# Side-chain edits in a minibinder against an FMN-binding protein

The target was a pyridoxamine 5'-phosphate oxidase-related FMN-binding protein from Actinomycetes.

Target sequence: MSELKPLRAKNLALPKYGLDQLVWDEVEAAVAAAVAGPGRSWFLSTLNPDGSPHTTAFGHTWLDGAIHFTTGPETRKTRNLLADPRCTVAAPIEDFDVTFDGEARRATDPAVVAAVAEMYAAVGWPCQAEGDVITAPFSAPSAGPGPWQVYRIELLTVVALKSTGDGGVTKWWFR

Starting binder sequence: GKSKEELFEEMIDKMKKSTAFLGQEMMESYKDLVRSDDGENGEKIMKVMKQMLEEFQEYMKDLTEEYMEKMKEAEQ

A model of the two together, with the target as the first chain:
């Protein structure tokens, strides 16, 4: 059983506003729910060779407390991550604007690849795991040409801003 | 095994989900096309969109054939 618990948290709301620290388990549950249903695009930022950012919408899933996604070996994000695994994800979800900072690396464990393929199939991309890659009967252009590789983002920090109710802003560290 | 009605509902569910996925991917590709000021890059995006649509049509055909066969077997 994967357990994702923050090592440290900081309430970023200014003290004069009296806003409570957000609860990680509630934010994690909201993230998991957002991935399971229809929602807004999430965006992945990676580093180009010259240090400038490259940002694109991407197909993603949430598995065992980590963001996973598929990508072809020749996409810009794949080339960028092979050179420098640092990345940021911006995830606007129903009650929160969430930003994830971390490092993305290829996941090759067949059990992980299979679990990711199943999660994509549940949302309408009927892909399947073939060892350490994913194949599908039709392409997902946002991931580039197949066969597709699975990447996992190892989280460093998460910031959540509560966009409903009284608000709140909290940062968590996982490293 | 599954009843004929359960198989039909399963087929329809898969069709709905895959069509929604196609629509989302096509919209993202269209946004990339609109942002492209390079005719060569724009033509590449159009080719990818056409390829996805052609593959999707074949998938829908194959899915229908699969479920028609399953439903015939369930009658027995």

All structures and binding outcomes were computed rather than measured, and should be read as predictions.

## Trial 1. Glu28 to Ala and Glu55 to Arg

Given the edits Glu28 to Ala and Glu55 to Arg, the variant was expected to bind less well than its parent, the best design so far (here the starting binder). Binder Glu28 had hydrogen-bonded to target Ser41, while binder Glu55 had lain against target Phe138 and bonded to the backbone and side chain of Ser139. The variant could not be placed reliably on the target. Loss of these bonds was a plausible cause, but neither edit could be blamed individually.

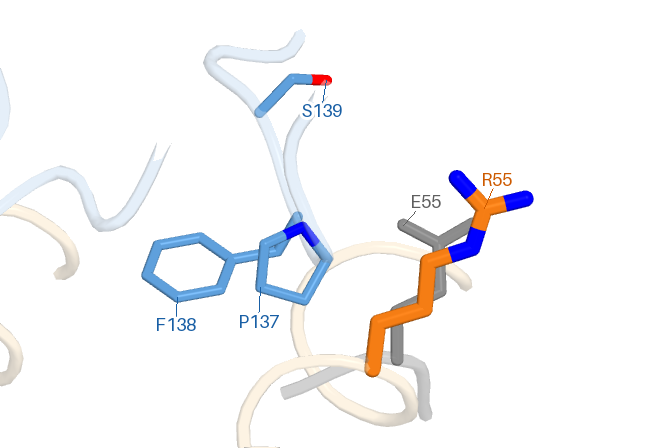
Binder Glu55 to Arg, with the old side chain in gray, the new one in orange, and target Pro137, Phe138 and Ser139 in blue. The close-ups each come from a single predicted structure, whose polar contacts are dashed; a bond that most other predictions lack is treated as absent in the text.

## Trial 2. Glu25 to Phe and Phe56 to Tyr

The variant carrying Glu25 to Phe and Phe56 to Tyr showed greatly reduced predicted binding. On the binder's first helix, Glu25 had rested against target Ala140 and Pro141 and hydrogen-bonded to the backbone and side chain of Ser142. On its second helix, Phe56 had contacted target Phe138. Phenylalanine cannot make the glutamate's bonds, and tyrosine adds a hydroxyl to a nonpolar contact, so either edit might have been costly. No dependable model of the complex emerged.

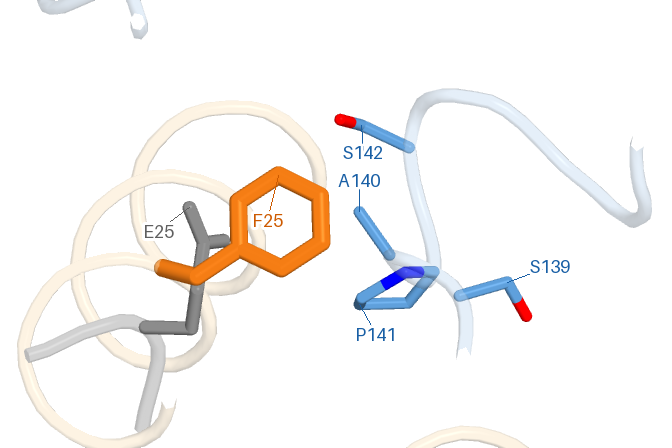
Binder Glu25 to Phe beside target Ser139, Ala140, Pro141 and Ser142.

## Trial 3. Glu28 to Asn

Benchmarked against the parent, the Glu28 to Asn variant ranked about equally for predicted binding. The shorter, neutral amide kept the hydrogen bond to target Ser41 and also met Ala57. Binder Gln24 and Lys31 gained bonds to target Ser41, and the lysine reached target Phe43. These additional contacts brought no evident advantage, and the parent was retained.

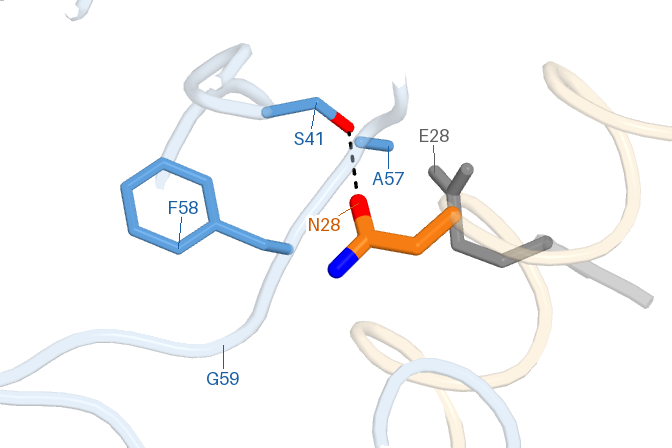
Binder Glu28 to Asn beside target Ser41, Ala57, Phe58 and Gly59.

## Trial 4. Phe21 to Asn

In summary, Phe21 to Asn was a large predicted setback. The binder's ring had nestled among target Gly124, Trp125, Phe138 and Ala140, and without it no reliable binding arrangement was found. A small polar amide was presumably a poor partner for this largely nonpolar, aromatic surface.

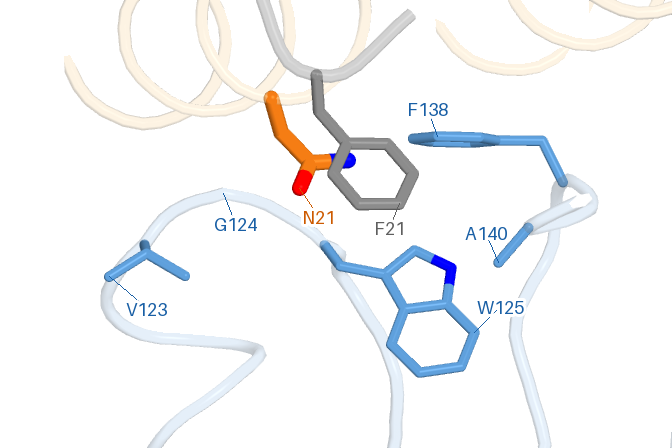
Binder Phe21 to Asn among target Val123, Gly124, Trp125, Phe138 and Ala140.

## Trial 5. Met52 to Ala

The modeled complex suggested that Met52 to Ala greatly tightened binding relative to the parent. The binder's methionine had contacted target Phe138 and Pro141, whereas alanine sat against Ser139 and Pro141. Binder Leu22 also gained contact with that proline. The smaller side chain may have let the target loop settle closer to both helices. This variant became the parent.

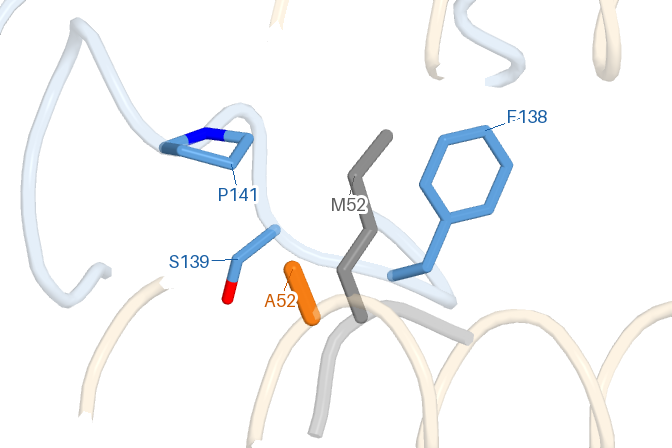
Binder Met52 to Ala beside target Phe138, Ser139 and Pro141.

## Trial 6. Gln24 to Ala

Given Gln24 to Ala, the variant was expected roughly to equal the parent in binding. Binder Gln24 had hydrogen-bonded to target Ser41, and alanine made no persistent contact. The bond therefore appeared dispensable, perhaps because water could satisfy the same groups. The edit was not kept.

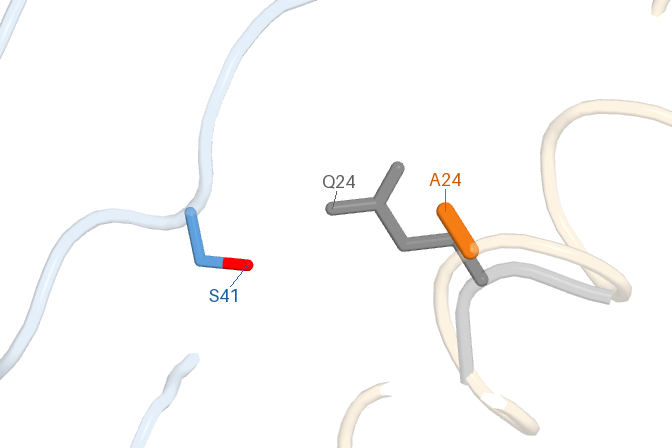
Binder Gln24 to Ala near target Ser41.

## Trial 7. Arg35 to Pro

The Arg35 to Pro variant showed essentially unchanged predicted binding. Binder Arg35 had only grazed target Thr55, and proline had no lasting contact with the target. Proline usually disrupts helices, so its tolerance suggested that little depended on the local geometry here. The parent was retained.

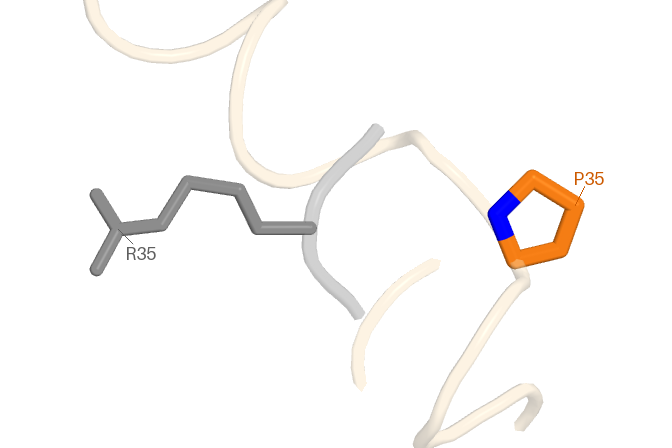
Binder Arg35 to Pro, with the old binder superimposed on the new pose and no target residue near enough to draw.

## Trial 8. Phe56 to Val

Compared with the parent, the Phe56 to Val variant ranked far lower for predicted binding. Valine still touched target Phe138, and binder Gln24 gained a hydrogen bond to the backbone of target Gly39, so the contacts alone did not explain the decline. A small, branched side chain may have covered the target's ring less fully than phenylalanine had.

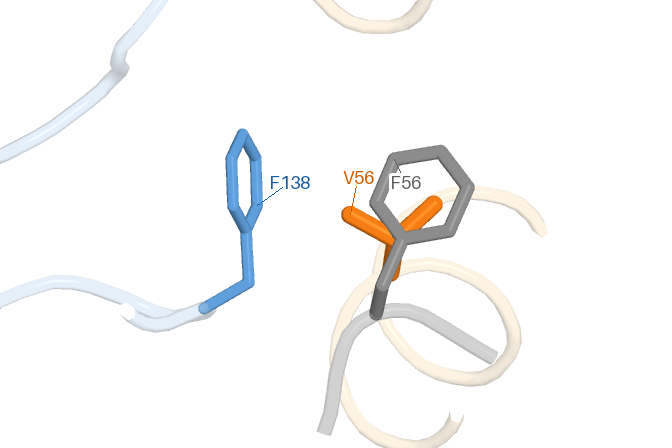
Binder Phe56 to Val against target Phe138.

## Trial 9. Phe56 to Thr

Phe56 to Thr amounted to a predicted setback. Like valine, threonine preserved contact with target Phe138 but lacked an aromatic ring. Both are also branched next to the backbone, which helices tend to disfavor. The contacts did not reveal why the more polar threonine fared less badly.

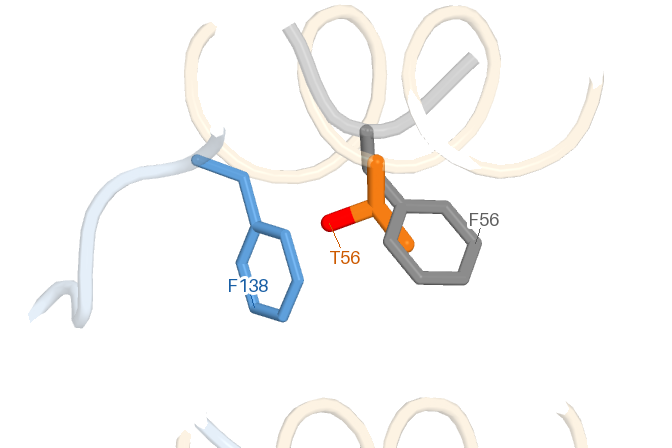
Binder Phe56 to Thr against target Phe138.

## Trial 10. Glu28 to Asn and Tyr59 to Phe

Modeling suggested that Glu28 to Asn together with Tyr59 to Phe tightened binding. Binder Asn28 kept the glutamate's contacts with target Ser41 and Ala57 and added a hydrogen bond to the backbone of target Phe58. Binder Phe59, like the tyrosine, lay against target Pro126, Pro137 and Phe138. Elsewhere, binder Phe21 reached target Tyr120, while binder Gln24 and Lys31 gained bonds to the target's Gly39 backbone and Ser41, respectively. Glu28 to Asn had been neutral in an earlier parent, but that did not establish which edit helped here. Both were carried forward.

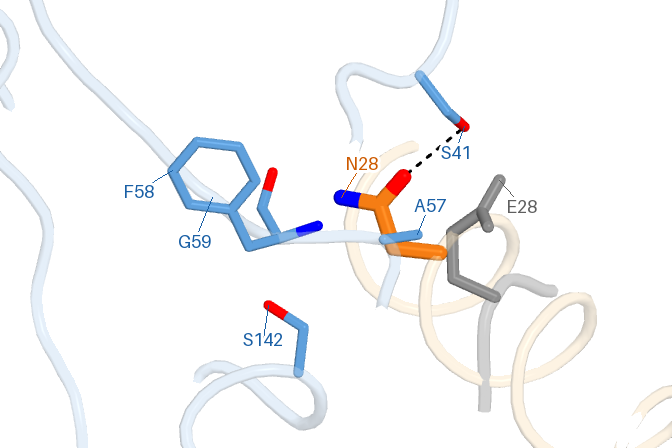
Binder Glu28 to Asn beside target Ser41, Ala57, Phe58, Gly59 and Ser142.

## Trial 11. Asp32 to Asn

Given Asp32 to Asn, the variant was expected to surpass the parent in binding. Binder Asp32 had contacted target Thr56 and hydrogen-bonded to the backbone of Ala57. Asparagine preserved both interactions and also packed against that alanine. A neutral amide is easier to withdraw from water than a carboxylate, which may have suited this uncharged strand. The variant became the parent.

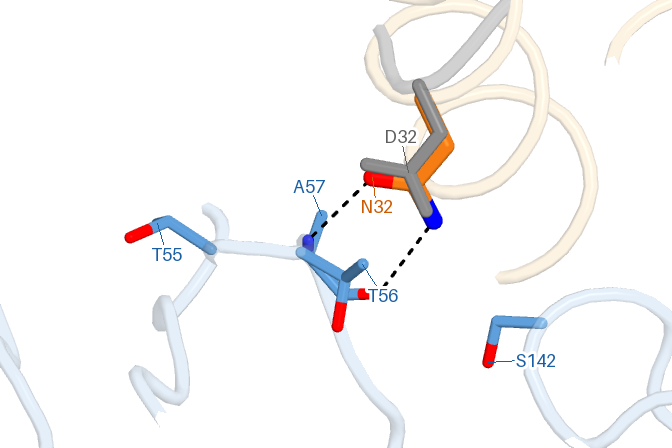
Binder Asp32 to Asn beside target Thr55, Thr56, Ala57 and Ser142.

## Trial 12. Ser18 to Thr and Phe21 to Val

The variant combining Ser18 to Thr and Phe21 to Val showed sharply reduced predicted binding. Binder Thr18 kept the serine's bond to the target's Gly124 backbone and its contact with Phe138, and added Pro126. Binder Val21 retained target Gly124 and Trp125 and gained Val123, but no longer reached Phe138 or Ala140. Binder Val48 also lost contact with target Gly144 and Pro145. The missing ring was a plausible cause in light of trial 4, although the edits were not separated.

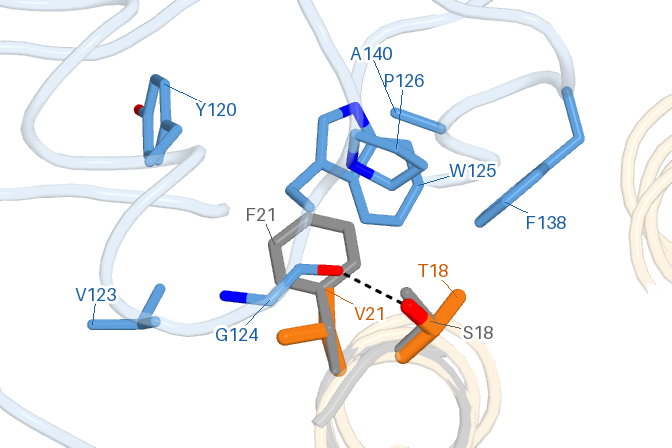
Binder Ser18 to Thr and Phe21 to Val among target Tyr120, Val123, Gly124, Trp125, Pro126, Phe138 and Ala140.

## Trial 13. Phe21 to Met

Set against the parent, the Phe21 to Met variant ranked lower for predicted binding. Methionine reached the same target residues, Gly124, Trp125, Phe138 and Ala140, so no lost partner accounted for the result. Together with the asparagine and valine variants, it suggested that the site favored a broad, rigid ring over a side chain that was merely hydrophobic.

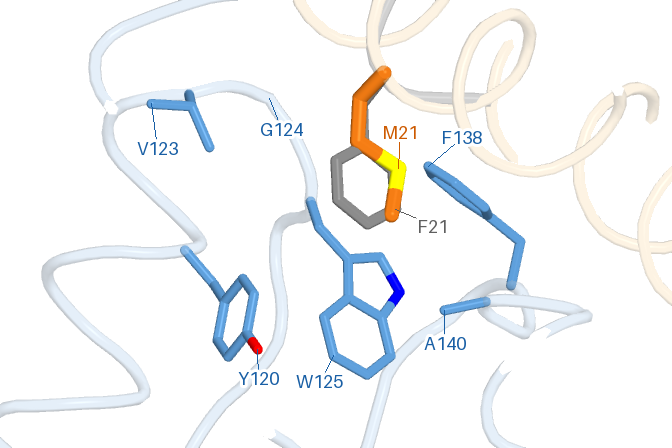
Binder Phe21 to Met among target Tyr120, Val123, Gly124, Trp125, Phe138 and Ala140.

## Trial 14. Phe59 to Tyr

Overall, Phe59 to Tyr was predicted to be a neutral change. Either ring lay against target Pro126, Pro137 and Phe138, and the hydroxyl seemed to matter little. This cautioned against crediting the gain in trial 10 to its removal alone. The parent kept Phe59.

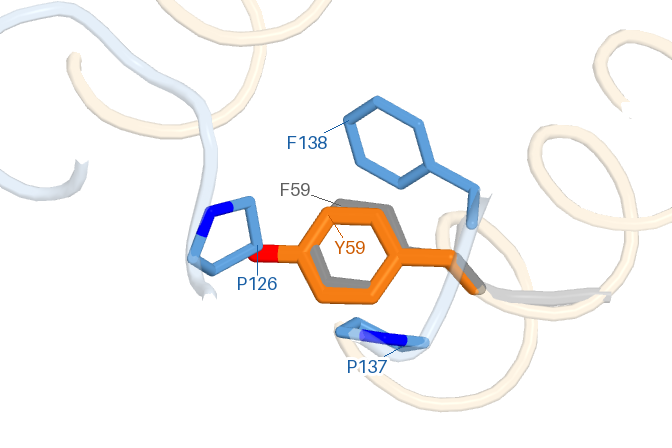
Binder Phe59 to Tyr against target Pro126, Pro137 and Phe138.

## Trial 15. Arg35 to Leu and Phe59 to Tyr

The modeled complex suggested that Arg35 to Leu with Phe59 to Tyr left binding about the same. In this parent, binder Arg35 had leaned on target Phe43, whereas leucine found no stable partner. Binder Tyr59 again preserved the ring's contacts. As in trial 7, the arginine appeared dispensable, and neither edit was adopted.

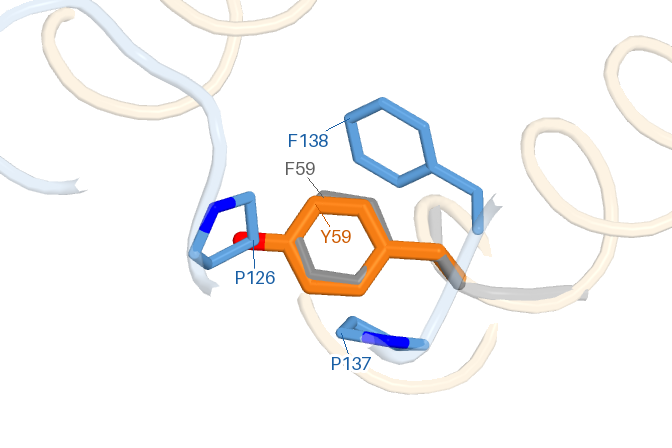
Binder Phe59 to Tyr beside target Pro126, Pro137 and Phe138.

## Trial 16. Met49 to Phe

Given Met49 to Phe, the variant was expected to fall short of the parent in binding. Binder Met49 had only brushed target Pro141, and phenylalanine made no sustained contact. Binder Ser29 lost its bond to the backbone of target Ser142, and binder Val48 lost contact with target Pro141 and Gly144. The bulky ring may have disturbed the packing of the helices and thus their fit to this loop.

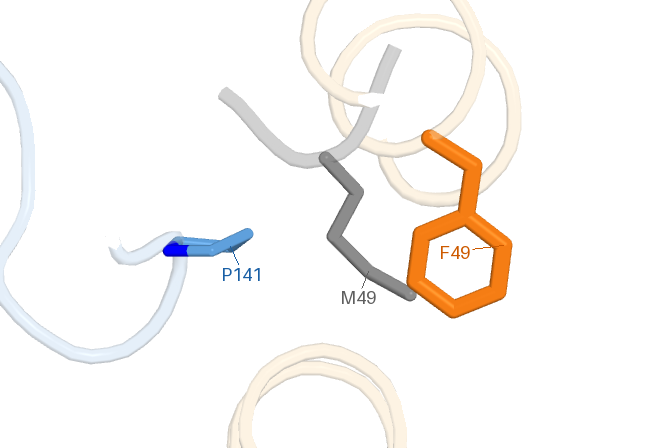
Binder Met49 to Phe near target Pro141.

## The final design and the target's preferences

The best design arose in trial 11 and carried Met52 to Ala, Glu28 to Asn, Tyr59 to Phe and Asp32 to Asn. It ranked far above the starting binder for predicted binding, and its interface was modeled with confidence.

Final binder sequence: GKSKEELFEEMIDKMKKSTAFLGQEMMNSYKNLVRSDDGENGEKIMKVMKQALEEFQEFMKDLTEEYMEKMKEAEQ

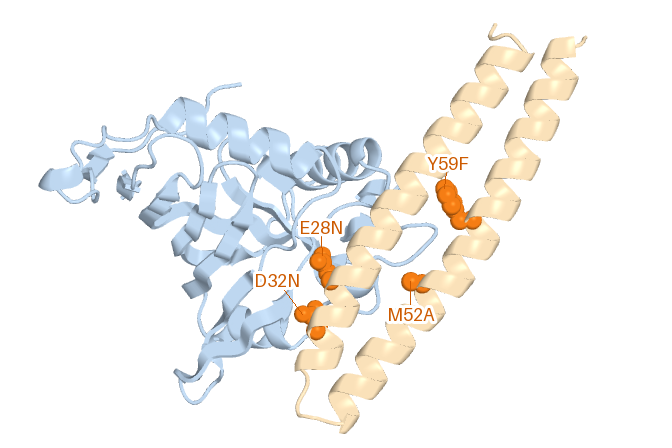
The final complex, with the target in pale blue, the binder in pale orange and side chains differing from the start as orange spheres.

The predictions favored a binder that gathered aromatic rings around target Phe138: phenylalanine at binder positions 21 and 56, and either phenylalanine or tyrosine at 59. Beside target Pro141, they favored a small alanine at binder position 52, with binder Val48 covering the neighboring stretch of loop.

Polar contacts completed the modeled interface. Binder Ser18, Glu25 and Glu55 bonded to target Gly124, Ser142 and Ser139, respectively, although none was edited alone. Near target Ala57, a neutral amide was favored at binder position 32 and was at least compatible at 28, while binder positions 24 and 35 tolerated the substitutions tried. The predictions argued against nonaromatic residues at binder positions 21 and 56, a long side chain such as methionine at 52, and a bulky ring at 49.